Q: How does a nanobody grip a largely helical patch where small and hydrophobic residues sit among charged ones? The target is a viral nucleoside diphosphate kinase.

Target sequence: MNQRTFALVKSGAVSRGSVPRILDIIRAGGLEIVREEAVVPLSLDVAKQLYCGKEDMPYWTILMVSVTGSSGVYAMVLEGPDAVKKWRAMMGASKCDGSPTWRDTIRGRFGGPGEADNAVHGSDSPEAAEREIELFFPCVKH

Starting nanobody: EVQLVESGGGLVQAGGSLRLSCVASGITISSILMAWYRQPPGNERDWVATILLDLTWYADSVKGRFTVSRDNAKNTLYLQMNSLEPEDTATYYCWDSRSFIWGQGTLVTVSS

A model of the two together, with the target as the first chain:
């Protein structure tokens, strides 16, 4: 069955015009983009909800800066088998045993020089994906 | 200059097998996402398979029959196609995520 995940192009990559190339890579990974929306800008309130539970982490301020730039963010719902794990692998999670260079990952290709500017976000679990999708793309149900 | 050159296509009977190759030059493919697509006659280009490092993914229509792989020493991407069906008839293309280019394609025709 197809799984869904939440994906976000962060403010730095949006400001550099990187969204079209990132979408090309997403599609080439066999993921379907089933929802998409530019959010310009992402409010601090929504940013805090996206990263709910991380408020006490030493990198909290970095997370807030990464998604609240004036160029906004590009929010997406991706669908495909193992979509959560697949998207995170494409983003350029930690070094694999194949030892890819940072330059070859989405984060390495489209990120900026600062820690806050790492190009993309992806849900870290199917449960996080459900919550994050609902945050950005709430269903109209009665 | 980056080039991707596909080969290995041809005419094959249903149930048969073919192995496609995509030789890359001007880039190293070992750590980038590489993909196979196909374009059936008169139709849009469809995603077939992807490789990223040791991870592989397949379209539902080819899963279990096709295998994507890579030989880093030869800088070559492969698509092993088994149990071919007439619906697999298409021009097959490789694509690379570093330069975003396509090869020129190789035609696979599967007869009944």
């Amino acid at each position: 069955m197809n799984q869904r995940t939440f994906a976000l192009v962060k403010s730095g990559a949006v400001s550099r015009g990187s969204v079209p190339r990132i979408l090309d890579i997403i599609r080439a990974g066999g993921l379907e983009i089933v929802r998409e929306e530019a959010v310009v800008p992402l409010s601090l309130d929504v940013a805090k909800q996206l990263y709910c539970g991380k408020e006490d982490m030493p990198y909290w301020t970095i997370l807030m800066v990464s998604v609240t730039g004036s160029s906004g963010v590009y929010a997406m719902v991706l669908e495909g088998p193992d979509a959560v794990k697949k998207w995170r692998a494409m983003m350029g999670a930690s070094k694999c045993d194949g030892s890819p260079t940072w330059r070859d990952t989405i984060r390495g290709r489209f990120g900026g020089p600062g820690e806050a500017d790492n190009a993309v976000h992806g849900s870290d679990s199917p449960e996080a994906a459900e919550r994050e999708i609902e945050l950005f793309f709430p269903c109209v149900k009665h | 200059e980056v080039q991707l050159v596909e080969s290995g296509g041809g005419l094959v009977q249903a149930g048969g097998s073919l192995r496609l190759s995509c030789v890359a030059s001007g880039i190293t493919i070992s750590s980038i996402l590489m993909a196979w697509y196909r374009q059936p006659p008169g139709n849009e280009r469809d995603w077939v398979a992807t490789i990223l490092l040791d991870l592989t993914w397949y379209a539902d229509s080819v899963k279990g029959r096709f295998t994507v792989s890579r030989d880093n020493a030869k800088n070559t991407l492969y698509l092993q196609m088994n149990s071919l069906e007439p619906e697999d008839t298409a021009t097959y293309y490789c694509w690379d995520s570093r330069s975003f280019i396509w090869g020129q394609g190789t035609l696979v025709t599967v007869s009944s």

A: It has to combine close packing with suitable partners for the polar groups. Here all three CDRs and framework residue W47 meet the target, around its I25, A28, G29, M90 and D104. Numbering is sequential along each chain, not an antibody scheme. All structures and outcomes here are computed, not measured.

Q: Assume the binder takes L to N at position 33. Is binding predicted to drop?

A: Yes, it is predicted to drop sharply. L33 in CDR1 rests against the target's A28 and M90, and a polar amide probably suits that nonpolar spot poorly. The mutant has no reliable pose to confirm this.

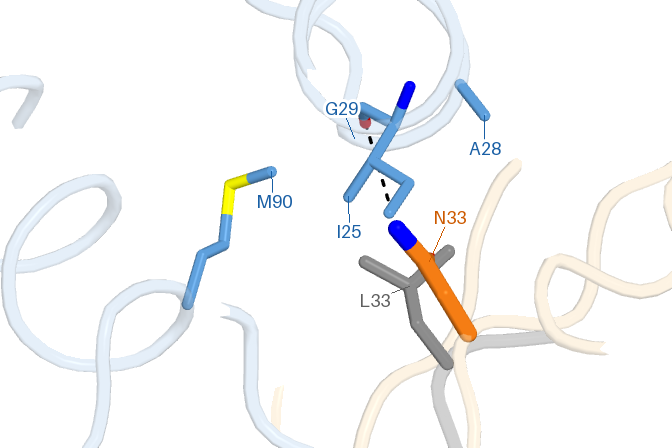
L to N at position 33, with the old side chain gray, the new one orange, and target residues I25, A28, G29 and M90 blue. Dashes in these pictures mark polar contacts in a single prediction; the text goes by what most predictions agree on, which may be fewer bonds.

Q: Does L to P at position 55 sacrifice binding strength?

A: Yes, much predicted strength is lost. L55 only grazes the target's A89, so that contact explains little, and the mutant's placement is uncertain. Proline restricts the backbone and may distort CDR2.

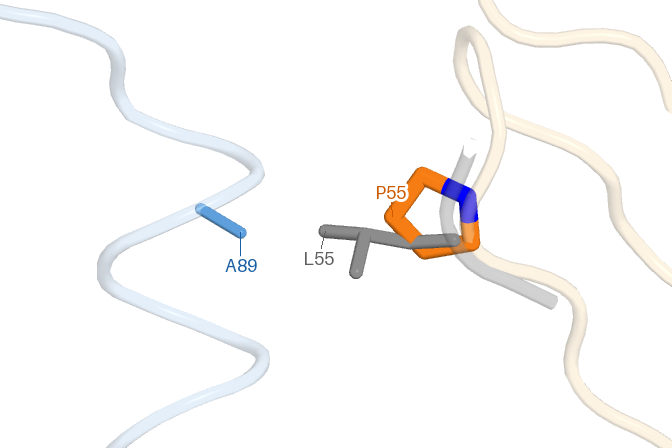
L to P at position 55, beside target residue A89.

Q: Hypothetically, would A to M at position 35 make this binder worse or better?

A: Far worse, by prediction. A35 in CDR1 just brushes the target's A28. The mutant finds no convincing fit, perhaps because there is little room for more than a methyl group.

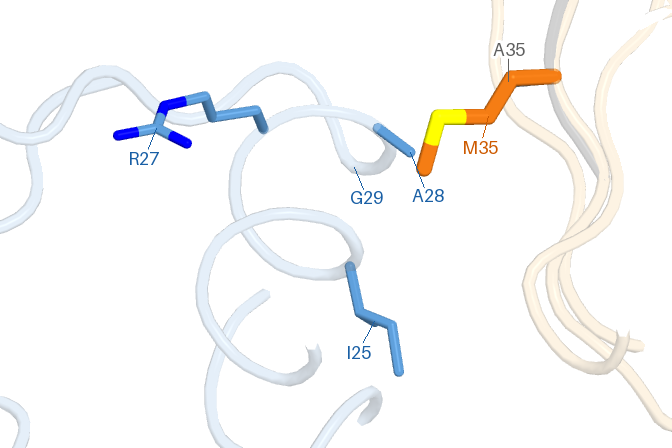
A to M at position 35, laid onto the incumbent's pose near target residues I25, R27, A28 and G29.

Q: Is W to Y at position 57 worth synthesizing for tighter binding?

A: No, it is expected to bind far worse. W57 in CDR2 spans the target's G29, K86 and M90. Tyrosine's smaller ring may not cover that surface, though its own contacts cannot be assigned reliably.

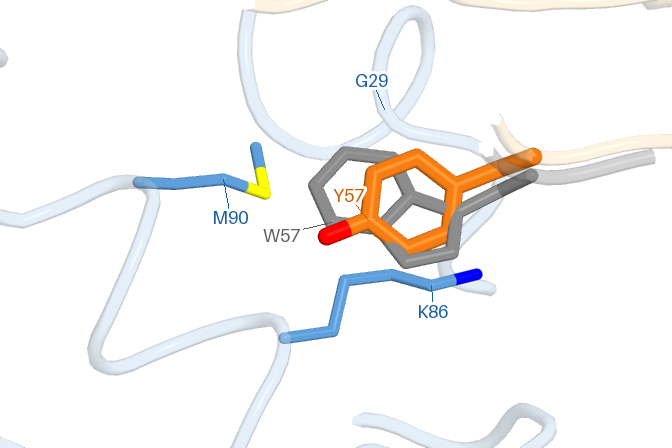
W to Y at position 57, with target residues G29, K86 and M90.

Q: I'm deciding whether to order S to R at position 97. Does it bind better or worse than the incumbent?

A: Much worse, the prediction says. S97 in CDR3 sits against the target's I25, and its backbone hydrogen-bonds to the target's R109. The mutant's pose is unresolved, but a long, charged side chain plausibly crowds this spot.

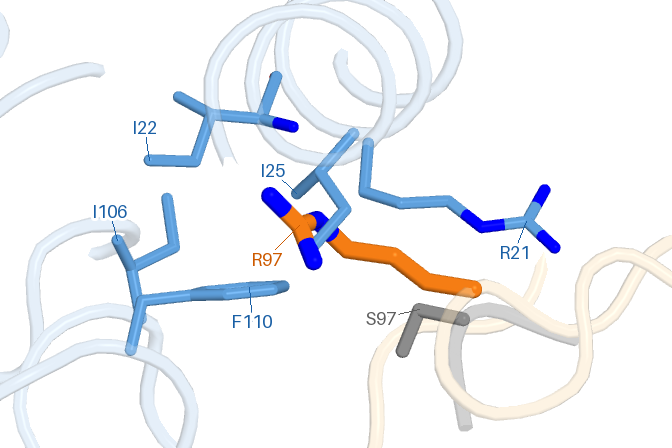
S to R at position 97, laid onto the incumbent's pose among target residues R21, I22, I25, I106 and F110.

Q: Suppose F to K at position 100 is introduced. Does predicted binding fall?

A: Yes, steeply. F100 in CDR3 lies across the target's R21, D24 and I25. Lysine could in principle pair with that aspartate, yet no trustworthy pose emerges, suggesting that the ring's broad packing matters more.

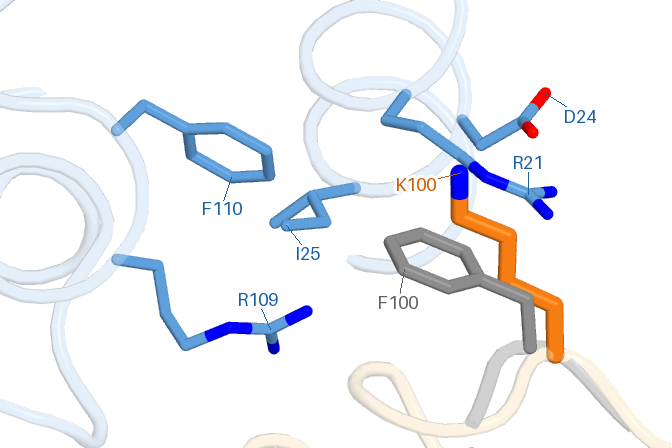
F to K at position 100, laid onto the incumbent's pose by target residues R21, D24, I25, R109 and F110.

Q: Does L to T at position 33 cost binding strength?

A: Yes, the predicted cost is large. As with asparagine, there is no dependable pose. Both replacements are polar and smaller than leucine, so the target's A28 and M90 seem to need hydrophobic bulk here.

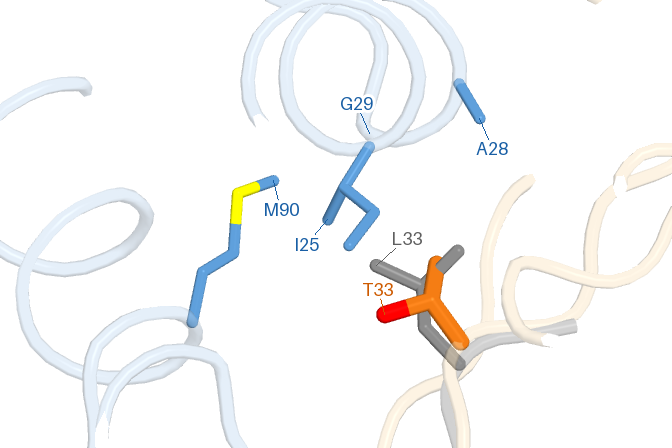
L to T at position 33, with target residues I25, A28, G29 and M90.

Q: Would R to N at position 98 make the binder worse or better?

A: Worse, as modelled. This CDR3 residue keeps its backbone hydrogen bond to the target's R109 but loses its salt bridge to the target's D104. A neutral amide cannot replace that charge pairing, which likely explains the drop.

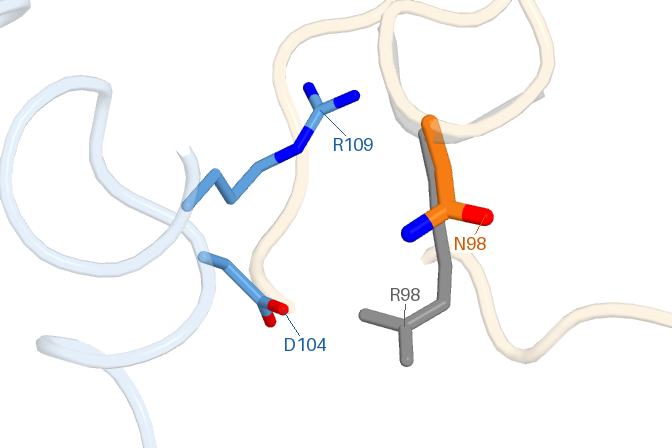
R to N at position 98, with target residues D104 and R109.

Q: If I want tighter binding, is T to I at position 56 worth making?

A: Likely so, since predicted binding improves, and this mutant becomes the incumbent. Neither residue at this CDR2 position touches the target steadily. Elsewhere, L52 gains contact with the target's A89, W57 hydrogen-bonds to the target's G29 backbone, and F100 reaches the target's F110. The effect looks indirect, possibly through how the loop sits.

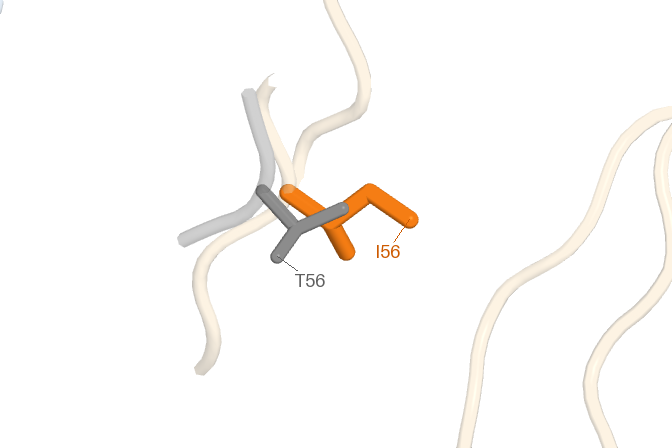
T to I at position 56, with no target residue close enough to draw.

Q: I'm considering adding L to M at position 52. Is that better or worse than the incumbent?

A: Better in predicted binding, so the incumbent now carries both I56 and M52. Like leucine, methionine at this CDR2 position meets the target's A89 and M90. L33 loses contact with the target's M90, and the contacts just gained by W57 and F100 disappear. Methionine's flexible chain may fit more comfortably, but the contacts alone don't explain the gain.

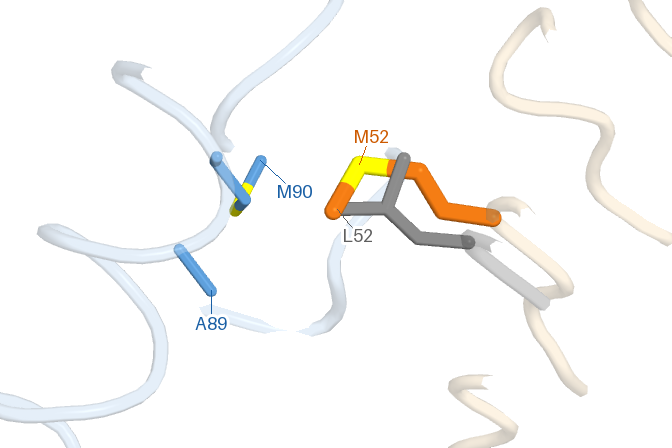
L to M at position 52, with target residues A89 and M90.

Q: Assume I to L at position 32 is made next. Is binding predicted to weaken?

A: Yes, it is predicted to weaken. Both isomers rest on the target's D104 from CDR1, so the contacts offer no explanation. Their different branching might affect the loop's shape.

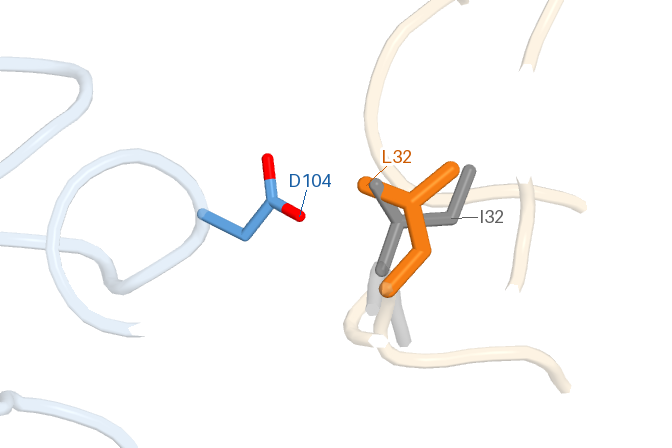
I to L at position 32, beside target residue D104.

Q: Does A to S at position 35 give up binding strength?

A: Yes, a great deal in the prediction. In the incumbent, A35 sits against the target's A28. Serine instead hydrogen-bonds to that residue's backbone, while the binder's framework Y37 loses its packing there. Together with the methionine result, this suggests a snug space where a new hydrogen bond cannot repay disturbed packing.

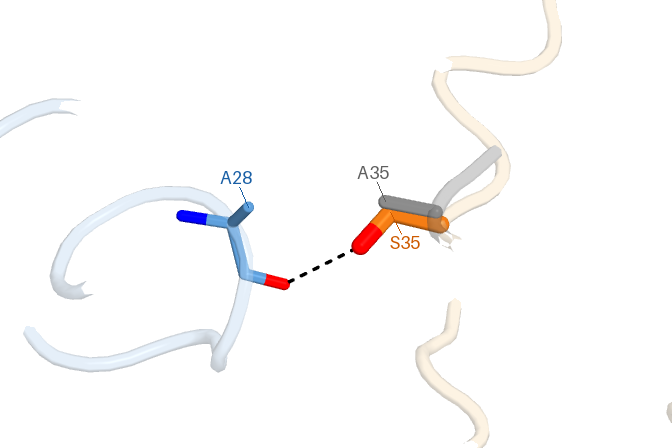
A to S at position 35, beside target residue A28.

Q: Hypothetically, is the binder worse or better with S to R at position 31?

A: Far worse, as computed. S31 in CDR1 touches the target's T101 and hydrogen-bonds to its D104. Arginine merely skims the target's P100 and D104 and forms no salt bridge. It seems too long to use the acid that serine reaches.

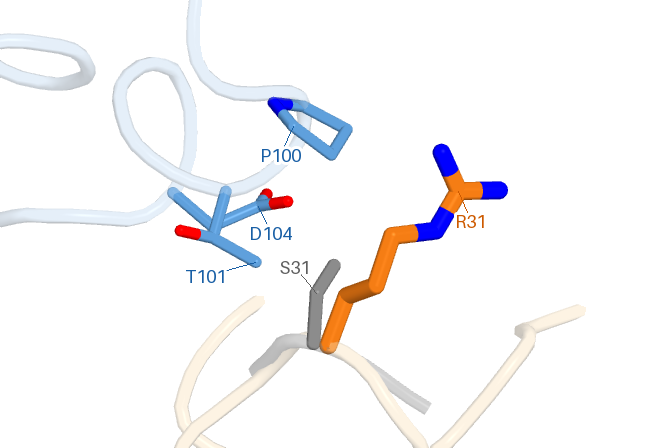
S to R at position 31, with target residues P100, T101 and D104.

Q: Is S to Q at position 97 worth synthesizing for a tighter grip?

A: No, it is expected to bind worse. Glutamine keeps the contacts with the target's I25 and R109 and adds a hydrogen bond to its D104 backbone, but the binder's S31 loses the target's T101. As with arginine here, extra bulk may disturb the surrounding fit.

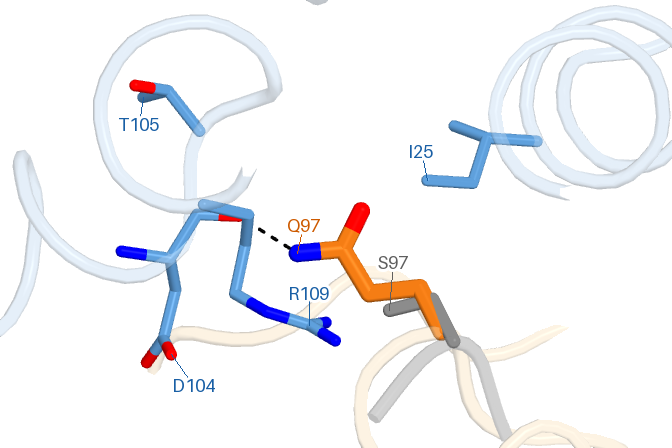
S to Q at position 97, with target residues I25, D104, T105 and R109.

Q: Before I order L to F at position 53, does it bind better or worse than the incumbent?

A: Neither; predicted binding is about the same, and the incumbent stays. Either side chain reaches the target's T101 from CDR2. With phenylalanine, S31 loses its contact there, and T50 and W57 stop packing against the target's G29. The larger ring may offset those losses, though the contacts don't establish that.

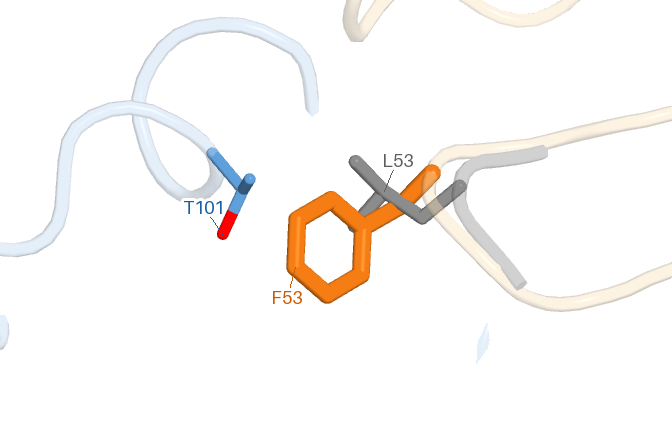
L to F at position 53, beside target residue T101.

Q: Which design comes out best overall?

A: The one combining T to I at position 56 with L to M at position 52. It is predicted to bind far better than the start, with a confidently modelled interface.

Its sequence: EVQLVESGGGLVQAGGSLRLSCVASGITISSILMAWYRQPPGNERDWVATIMLDLIWYADSVKGRFTVSRDNAKNTLYLQMNSLEPEDTATYYCWDSRSFIWGQGTLVTVSS

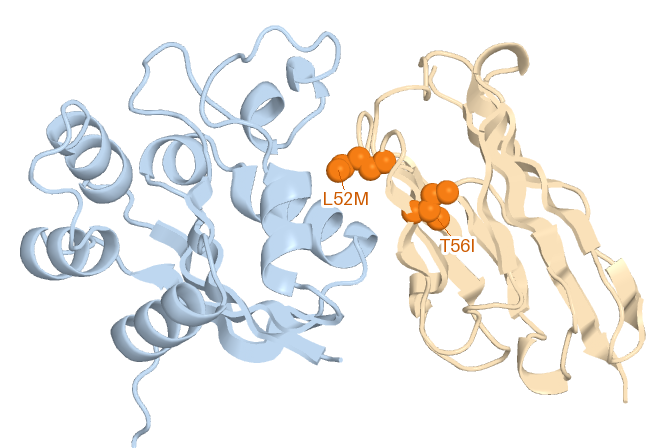
The whole final complex, with the target pale blue, the binder pale orange, and the changed binder side chains M52 and I56 as orange spheres.

Q: What does this target want from a binder?

A: The predictions favor close, largely nonpolar packing over the target's I25, A28, G29 and M90. On the binder, that means leucine at 33, alanine at 35, methionine at 52 and the broad rings of W57 and F100, helped indirectly by isoleucine at 56. The binder's W95 adds packing, and Y37, W47 and T50 hydrogen-bond to the target's A28 backbone, although no mutant tests these four. Around the target's D104, the predictions favor a short hydrogen-bonding serine at 31, isoleucine at 32 and a positive arginine at 98. Position 53 accepts leucine or phenylalanine.

They disfavor small polar residues at 33, larger side chains at 31, 35 and 97, proline at 55, a smaller ring at 57 and lysine at 100. An added hydrogen bond or a nearby opposite charge is not enough to improve predicted binding when the existing fit suffers.